# Binder mutations at an exposed strand of a bacterial beta-hydroxyacyl-ACP dehydratase

## The covered surface

The binder covered an exposed beta strand and the neighbouring helices and loops of beta-hydroxyacyl-ACP dehydratase, an enzyme of bacterial fatty acid synthesis. Every structure, and every gain, loss or neutral effect described here, was computed rather than measured.

Target sequence: MRFHLIDRIEEVCYPKYITGVKCITLADDVFNEHFPGYPIFPGTLILEGMAQIGGSFFELIMKEKKLPLKRSVLVIVREAKFKKPAVPGDKLLYRAEVLDMQEDYGAVKVTASIDGAPCAEGELLFSFVDVPNENLQKSREDMYDICMKNTRIIRE

Starting design, a 66-residue minibinder: DYLYILRIEAERKGDKYVITAILERPGKPPKRVTVTVPVDDNGDPEYVAFLFEGELEEIFRLLFFN

A model of the two together, with the target as the first chain:
Amino acid sequence: MRFHLIDRIEEVCYPKYITGVKCITLADDVFNEHFPGYPIFPGTLILEGMAQIGGSFFELIMKEKKLPLKRSVLVIVREAKFKKPAVPGDKLLYRAEVLDMQEDYGAVKVTASIDGAPCAEGELLFSFVDVPNENLQKSREDMYDICMKNTRIIRE
Amino acid sequence: DYLYILRIEAERKGDKYVITAILERPGKPPKRVTVTVPVDDNGDPEYVAFLFEGELEEIFRLLFFN
């Protein structure tokens, strides 16, 4: 569920950046209503994908460093600029770069591009909170296994 | 050279989140939406908040198509 806006994590460079993709299809349910005869992938779903890739990176960094695992909750979007619409057939490439990471919060700069052209960008700030139960923890681990099957991992 | 800018701020107040969103488009006044949603057992807005997200999406739809 949380990762339905990210299909694959392509590259992880600890602790600097992460990349991921979302393939937009005409079969996506959102196009039943947004908009009949005129399918446009909503900017709010692009933002959710940016948050998923950014929040996931902080959680992956926590795991890589063997820190207590916490959930990343988006709390601030400072400026999310939307430059062009995304449509069925497009592949959104997300890149999140860490701006700051502390014990209780982290900030990323995230860009989304289509065929190398800018689509959206923003600065997102997350609050790190405790994971409340084992079912949530397992669900997140299963999601990472699916999304990261072929991920290129770089450690700098 | 952007279509629009979103600013969002979510503040946890006890068992709720207060979410403020601001939509900015060139040549139009900013639009602001504030919603309050419960915090669920996972630390996220409760499922019922989907109805409020639908209202946010409707507002964004109106802003994009007029």

The binder's first strand paired with the target's strand from Val75 to Phe82, while its helix reached Thr44, Phe35 and Tyr38. All mutations were in the binder and were made on the best design so far, initially the starting design. Three-letter residue names refer to the target unless marked as the binder's.

## The paired strand and its flanks

Mutant 1 changed aspartate 1 to glutamate, tyrosine 4 to glutamine and aspartate 44 to glutamate. Aspartate 1 had grazed Lys83, tyrosine 4 had packed against Phe82 and hydrogen-bonded to its backbone, and aspartate 44 had formed a salt bridge with Arg71. With these mutations, recognition of the target was predicted to deteriorate. No reliable pose emerged. Both acidic positions kept their charge, making the lost aromatic ring a plausible cause.

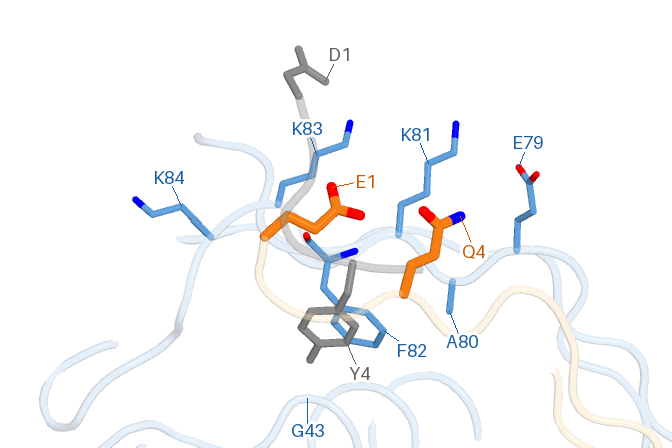
Tyrosine 4 to glutamine and aspartate 1 to glutamate, laid onto the earlier pose near Phe82 and Lys83, with old side chains gray, new ones orange and target residues blue. Throughout, dashed lines are the polar contacts of just the one model drawn; the discussion ignores those that don't recur across predictions.

Mutant 2 changed tyrosine 4 to isoleucine, isoleucine 8 to valine and phenylalanine 65 to methionine. These had contacted Phe82, Val77, and the Phe35 and Tyr38 pair, respectively. The predicted outcome was a loss of affinity, and the binder could not be placed with confidence. All three replacements were hydrophobic, suggesting that shape also mattered.

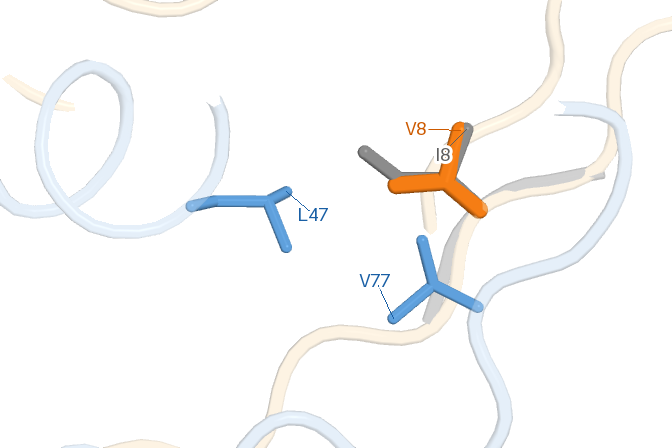
Isoleucine 8 to valine, with target Leu47 and Val77.

Mutant 3 changed leucine 6 to valine, aspartate 41 to glutamate and phenylalanine 65 to asparagine. Leucine 6 had bonded to the Ala80 backbone and packed against Phe82, aspartate 41 had brushed Pro132, and phenylalanine 65 had rested on Phe35 and Tyr38. Set against the best design so far, its modelled binding was indistinguishable, and it was not kept. Valine and glutamate preserved the earlier contacts, whereas asparagine only grazed Tyr38, so the aromatic contact at position 65 seemed dispensable.

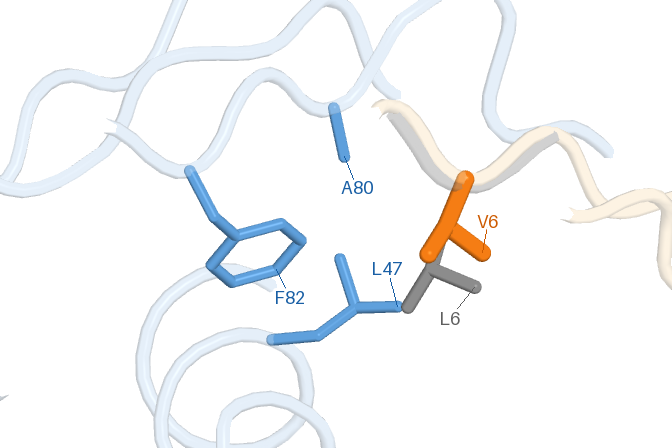
Leucine 6 to valine, with target Leu47, Ala80 and Phe82.

Mutant 4 changed tyrosine 4 to glutamate and leucine 6 to arginine, both of which had packed against Phe82, and arginine 61 to threonine, which had touched Phe35. It was predicted to perform far worse than the best design so far and had no dependable pose. Charged groups probably suited the nonpolar ring of Phe82 poorly.

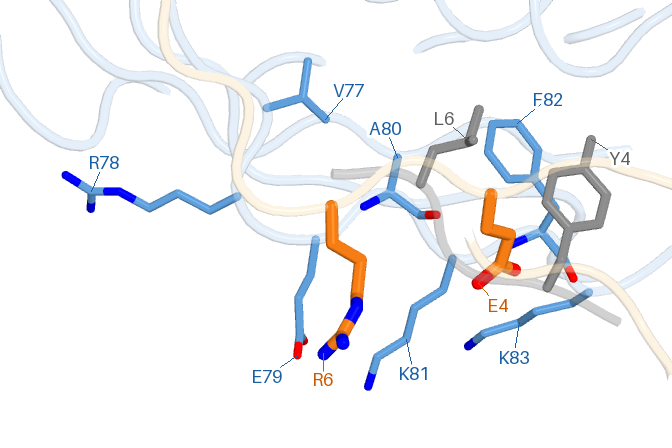
Tyrosine 4 to glutamate and leucine 6 to arginine, laid onto the earlier pose beside target Val77 to Lys83.

Mutant 5 changed arginine 7 to alanine and phenylalanine 65 to tyrosine. The arginine had packed and formed a salt bridge with Glu79 and bonded to the Arg78 backbone; the phenylalanine had touched Phe35 and Tyr38. Recognition was expected to deteriorate sharply, and the pose became uncertain. Alanine may have been too short to cover Glu79, although the tyrosine could also have contributed.

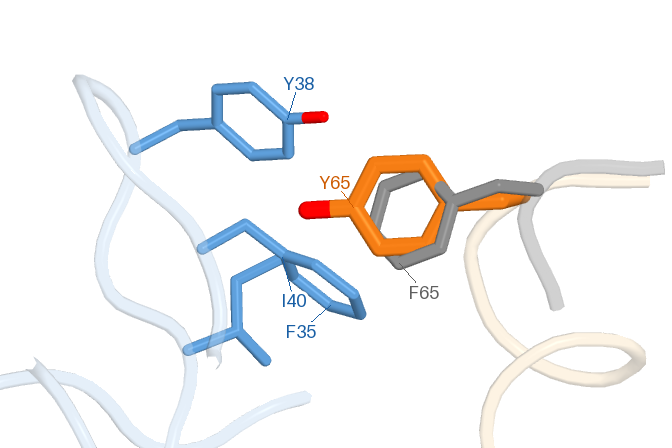
Phenylalanine 65 to tyrosine, with target Phe35, Tyr38 and Ile40.

Mutant 6 changed leucine 3 to phenylalanine and leucine 6 to valine. Leucine 3 had bonded to the Phe82 backbone and lain against Lys83 and Lys84, while leucine 6 had contacted Ala80 and Phe82. The calculated outcome was a loss of affinity, without a trustworthy pose. Because mutant 3 had tolerated the valine, the rigid ring at position 3 was the likelier cause.

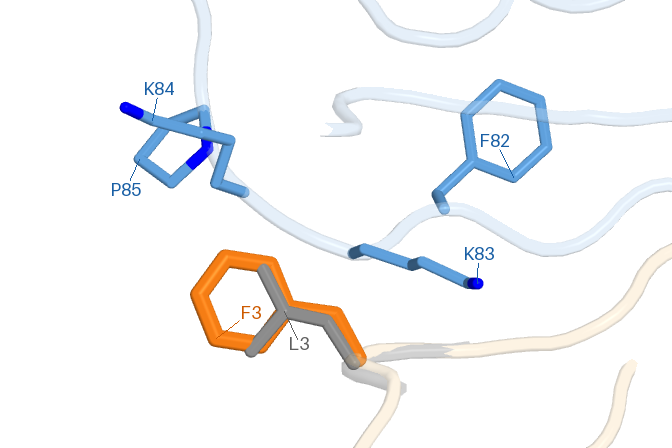
Leucine 3 to phenylalanine, with target Phe82 to Pro85.

## The strand and the binder's helix

Mutant 7 changed arginine 7 to tyrosine and glutamate 53 to threonine. The arginine had engaged Arg78 and Glu79, and the glutamate had made no stable target contact. Its predicted binding was superior, and it became the best design so far. The tyrosine packed against Glu79 without the arginine's hydrogen bond or salt bridge, and the threonine made no stable contact. The pose shifted, and binder residues 42, 61 and 65 lost their packing against Leu136, Phe35 and Tyr38, respectively. These contacts did not explain the gain, which could not be assigned to either mutation.

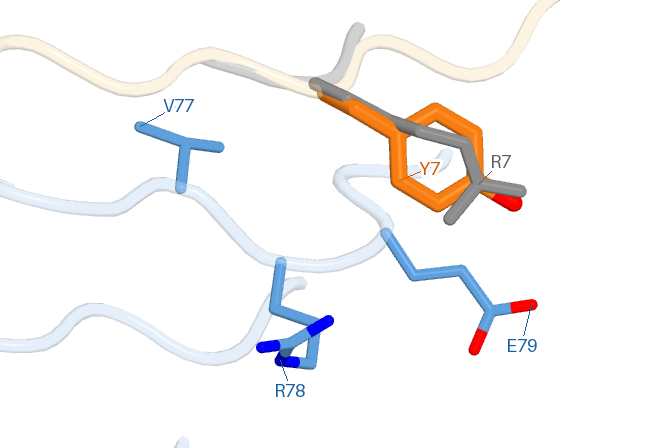
Arginine 7 to tyrosine, with target Val77, Arg78 and Glu79.

Mutant 8 changed leucine 3 to aspartate and valine 48 to glutamine, at residues that had packed against the two lysines and Val73, respectively. It was computed to perform far worse than the best design so far, with no secure placement. Aspartate might seem suited to lysines, but leucine had probably been using their nonpolar stems. Glutamine also put a polar group into a hydrophobic contact.

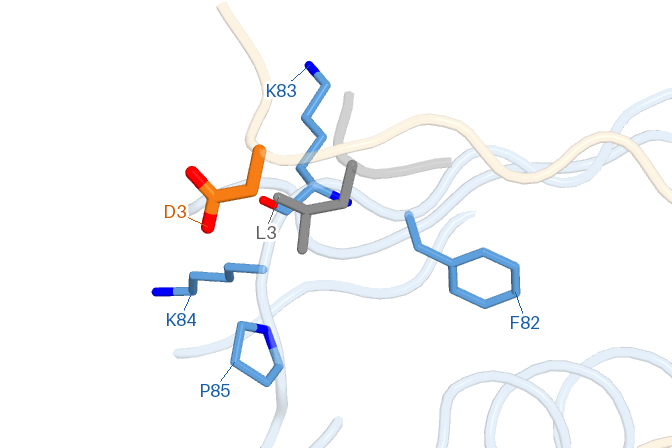
Leucine 3 to aspartate, with target Phe82 to Pro85.

Mutant 9 changed aspartate 1 to glutamate, tyrosine 2 to arginine and glutamate 46 to isoleucine. The first two had lightly touched the Lys81 to Lys83 stretch, and glutamate 46 had formed a salt bridge with the target's Arg2. Recognition was predicted to deteriorate greatly, and no convincing pose was found. A new positive charge near the lysines, or a nonpolar branched residue facing arginine, may have been responsible.

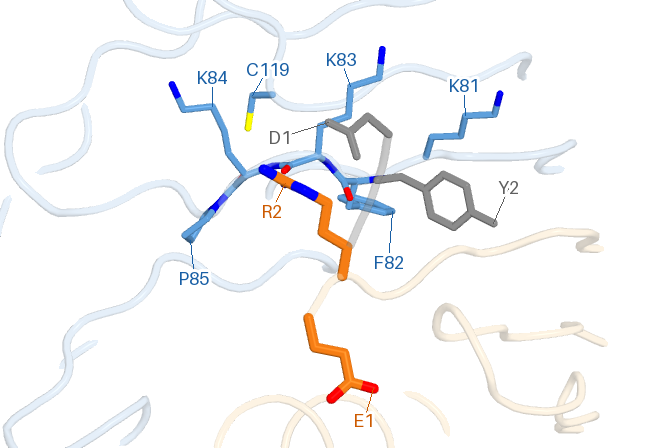
Tyrosine 2 to arginine and aspartate 1 to glutamate, laid onto the earlier pose near target Lys81 to Pro85.

Mutant 10 changed tyrosine 17 to glutamate, aspartate 44 to serine and phenylalanine 50 to methionine. The tyrosine had skimmed Val73, the aspartate had packed against Leu136, and the phenylalanine had lacked a stable target contact. The predicted outcome was a large loss of affinity, with the pose unresolved. Such sparse contacts offered little explanation; the binder's own fold may have suffered.

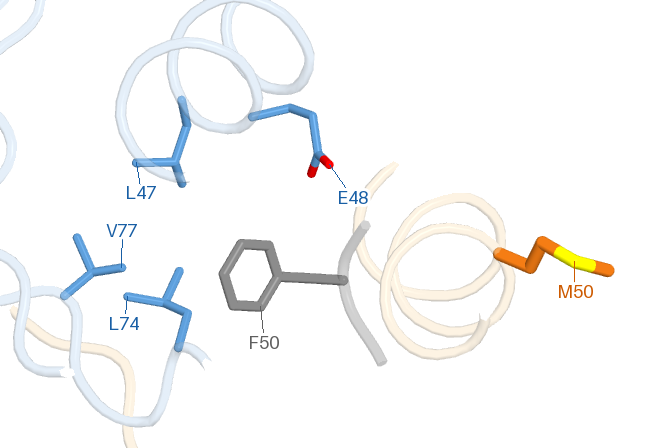
Phenylalanine 50 to methionine, laid onto the earlier pose near target Leu47, Glu48, Leu74 and Val77.

Mutant 11 changed leucine 3 to tryptophan, isoleucine 5 to glutamine and phenylalanine 52 to tyrosine. Leucine 3 had lain against Lys83 and Lys84, isoleucine 5 against Glu79 and Lys81, and phenylalanine 52 had just reached Glu48. Its modelled binding was inferior and its placement unreliable. A ring may again have fitted position 3 badly, and glutamine favors strands less than isoleucine does.

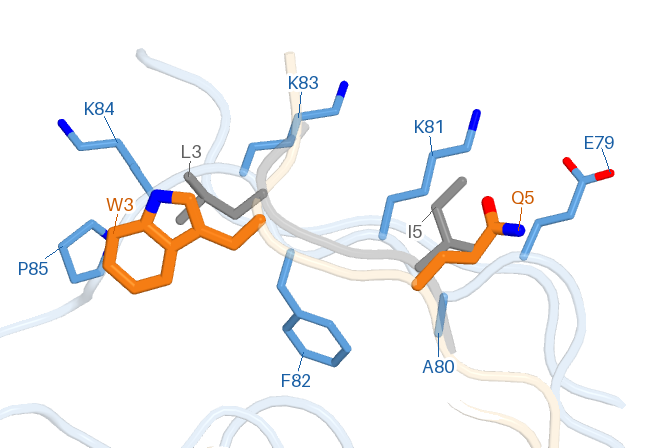
Leucine 3 to tryptophan and isoleucine 5 to glutamine, with target Glu79 to Pro85.

Mutant 12 changed tyrosine 7 to arginine and glutamate 46 to tyrosine, at residues that had contacted Glu79 and the target's Arg2, respectively. It was predicted to perform on par with the best design so far and was set aside. Arginine regained its bonds with Arg78 and Glu79, while the new tyrosine brushed Arg71 and Val73. Either long side chain appeared to serve at position 7, unless the two mutations offset each other.

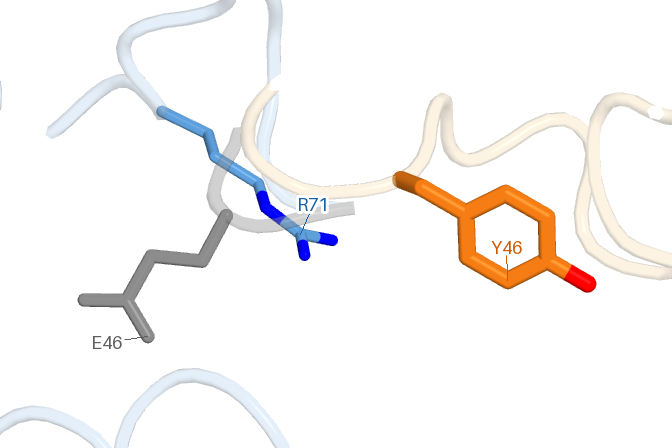
Glutamate 46 to tyrosine near target Arg71, with the old binder laid onto the new pose.

## The Phe82 patch and the binder's helix

Mutant 13 changed tyrosine 4 to histidine, isoleucine 8 to valine and leucine 51 to tyrosine. The first two had packed and made backbone bonds with Phe82 and Val77, respectively; leucine 51 had no persistent target contact. Recognition was expected to deteriorate severely, and no credible pose remained. Smaller side chains may have loosened both strand contacts, though neither was tested alone.

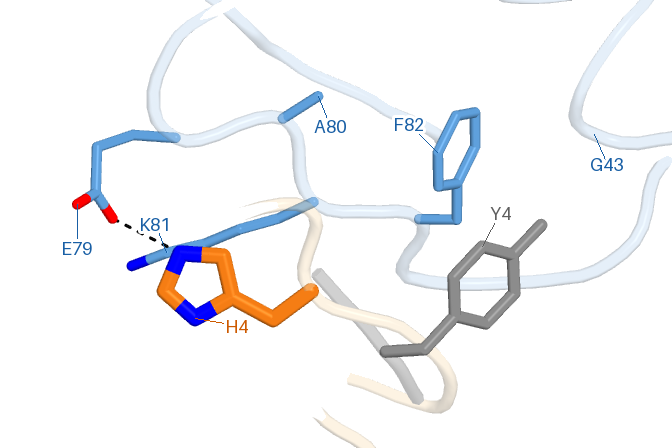
Tyrosine 4 to histidine, with target Gly43 and Glu79 to Phe82.

Mutant 14 changed tyrosine 4 to threonine, glycine 43 to asparagine and leucine 51 to asparagine. The tyrosine had engaged Phe82, the glycine had grazed Leu136, and the leucine had made no lasting contact. The computed outcome was a loss of affinity. Threonine only brushed Ala80 and Lys81, asparagine 43 skimmed Pro132 and Leu136, and asparagine 51 stayed unengaged. In a shifted pose, binder residue 2 bonded to the Phe82 backbone and residue 1 reached Lys81 and Lys83, while residue 3 left the lysines and residue 5 left Glu79. The strand appeared to have slipped, perhaps because tyrosine 4 had helped hold it in register.

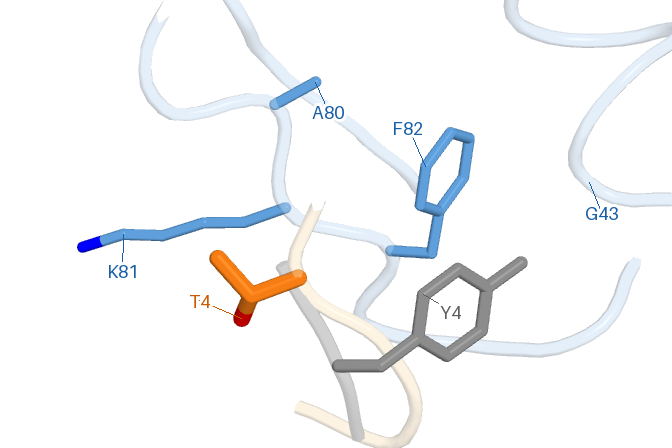
Tyrosine 4 to threonine, with target Gly43, Ala80, Lys81 and Phe82.

## The Val75 and Arg71 end

Mutant 15 changed alanine 10 to glycine, glycine 43 to alanine and phenylalanine 50 to glycine. Alanine 10 had bonded to the Val75 backbone, glycine 43 had grazed Leu136, and phenylalanine 50 had no stable target contact. Its predicted binding was far superior, and it became the best design so far. Glycine 10 kept the backbone bond, and the other two new residues made no stable contact. The pose shifted: binder leucine 6 gained a backbone bond with Glu79, glutamate 9 packed against Ile76, and glutamate 46 left Arg2 for a salt bridge with Arg71. Removing bulk may have let the binder settle more closely, but no single mutation could be credited.

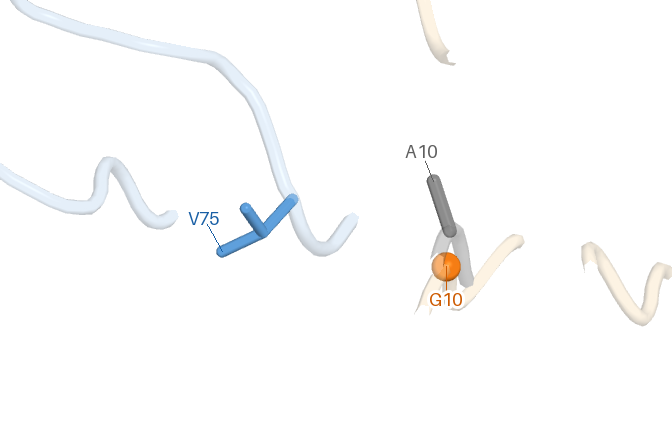
Alanine 10 to glycine, with target Val75.

Mutant 16 changed leucine 6 to valine, lysine 16 to arginine and glutamate 46 to tyrosine. The leucine had contacted Glu79, Ala80 and Phe82, the lysine had no steady partner, and the glutamate had packed against Arg71 and Leu136, forming a salt bridge with the former. It was predicted to perform on par with the best design so far and was not adopted. Valine kept only the Ala80 backbone bond, and arginine 16 stayed unengaged. Tyrosine hydrogen-bonded to Arg71 and packed against it, Pro132 and Leu136, possibly making up for the lost contacts.

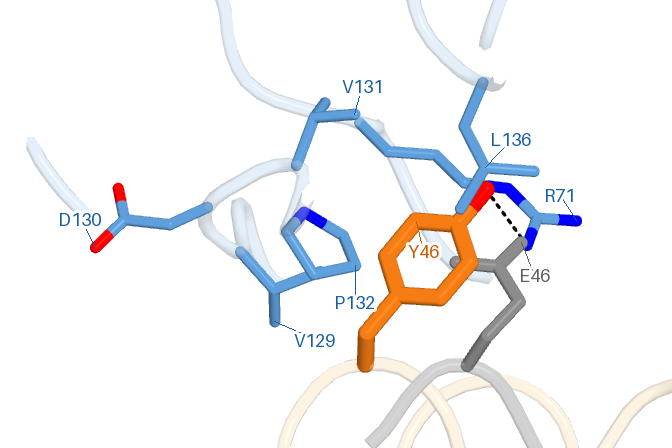
Glutamate 46 to tyrosine, with target Arg71, Pro132 and Leu136.

## The whole interface

Mutant 15 was the best design overall, with a confidently modelled interface and predicted binding far better than at the start. It carried arginine 7 to tyrosine, alanine 10 to glycine, glycine 43 to alanine, phenylalanine 50 to glycine and glutamate 53 to threonine.

Final sequence: DYLYILYIEGERKGDKYVITAILERPGKPPKRVTVTVPVDDNADPEYVAGLFTGELEEIFRLLFFN

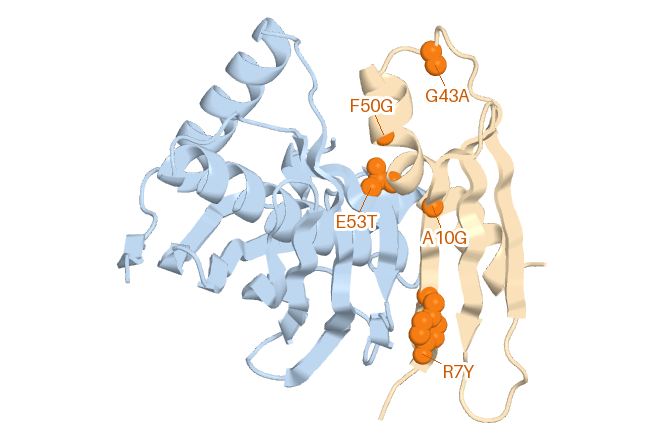
The final complex, with the target pale blue, the binder pale orange and side chains that differ from the start as orange spheres.

The predictions favored a binder strand, residues 3 to 10, paired along the target's Val75 to Phe82. They favored leucine at position 3 against the lysines, tyrosine at 4 and leucine or valine at 6 near Phe82, and tyrosine or arginine at 7 over Glu79. Isoleucines 5 and 8 were retained, and glycine 10 sufficed opposite Val75.

On the binder's helix, glutamate or tyrosine at 46 suited Arg71. Alanine 49, phenylalanine 52, threonine 53, leucine 56 and phenylalanine 60 provided largely nonpolar cover for Val73 to Val77 and for Gly43, Thr44 and Leu47. Small residues at 10 and 50 accompanied the largest predicted gain.

The predictions disfavored replacing tyrosine 4, rings or aspartate at 3, arginine at 6, alanine at 7 and valine at 8. Each was tested only alongside other mutations, so these cautions remained inferences.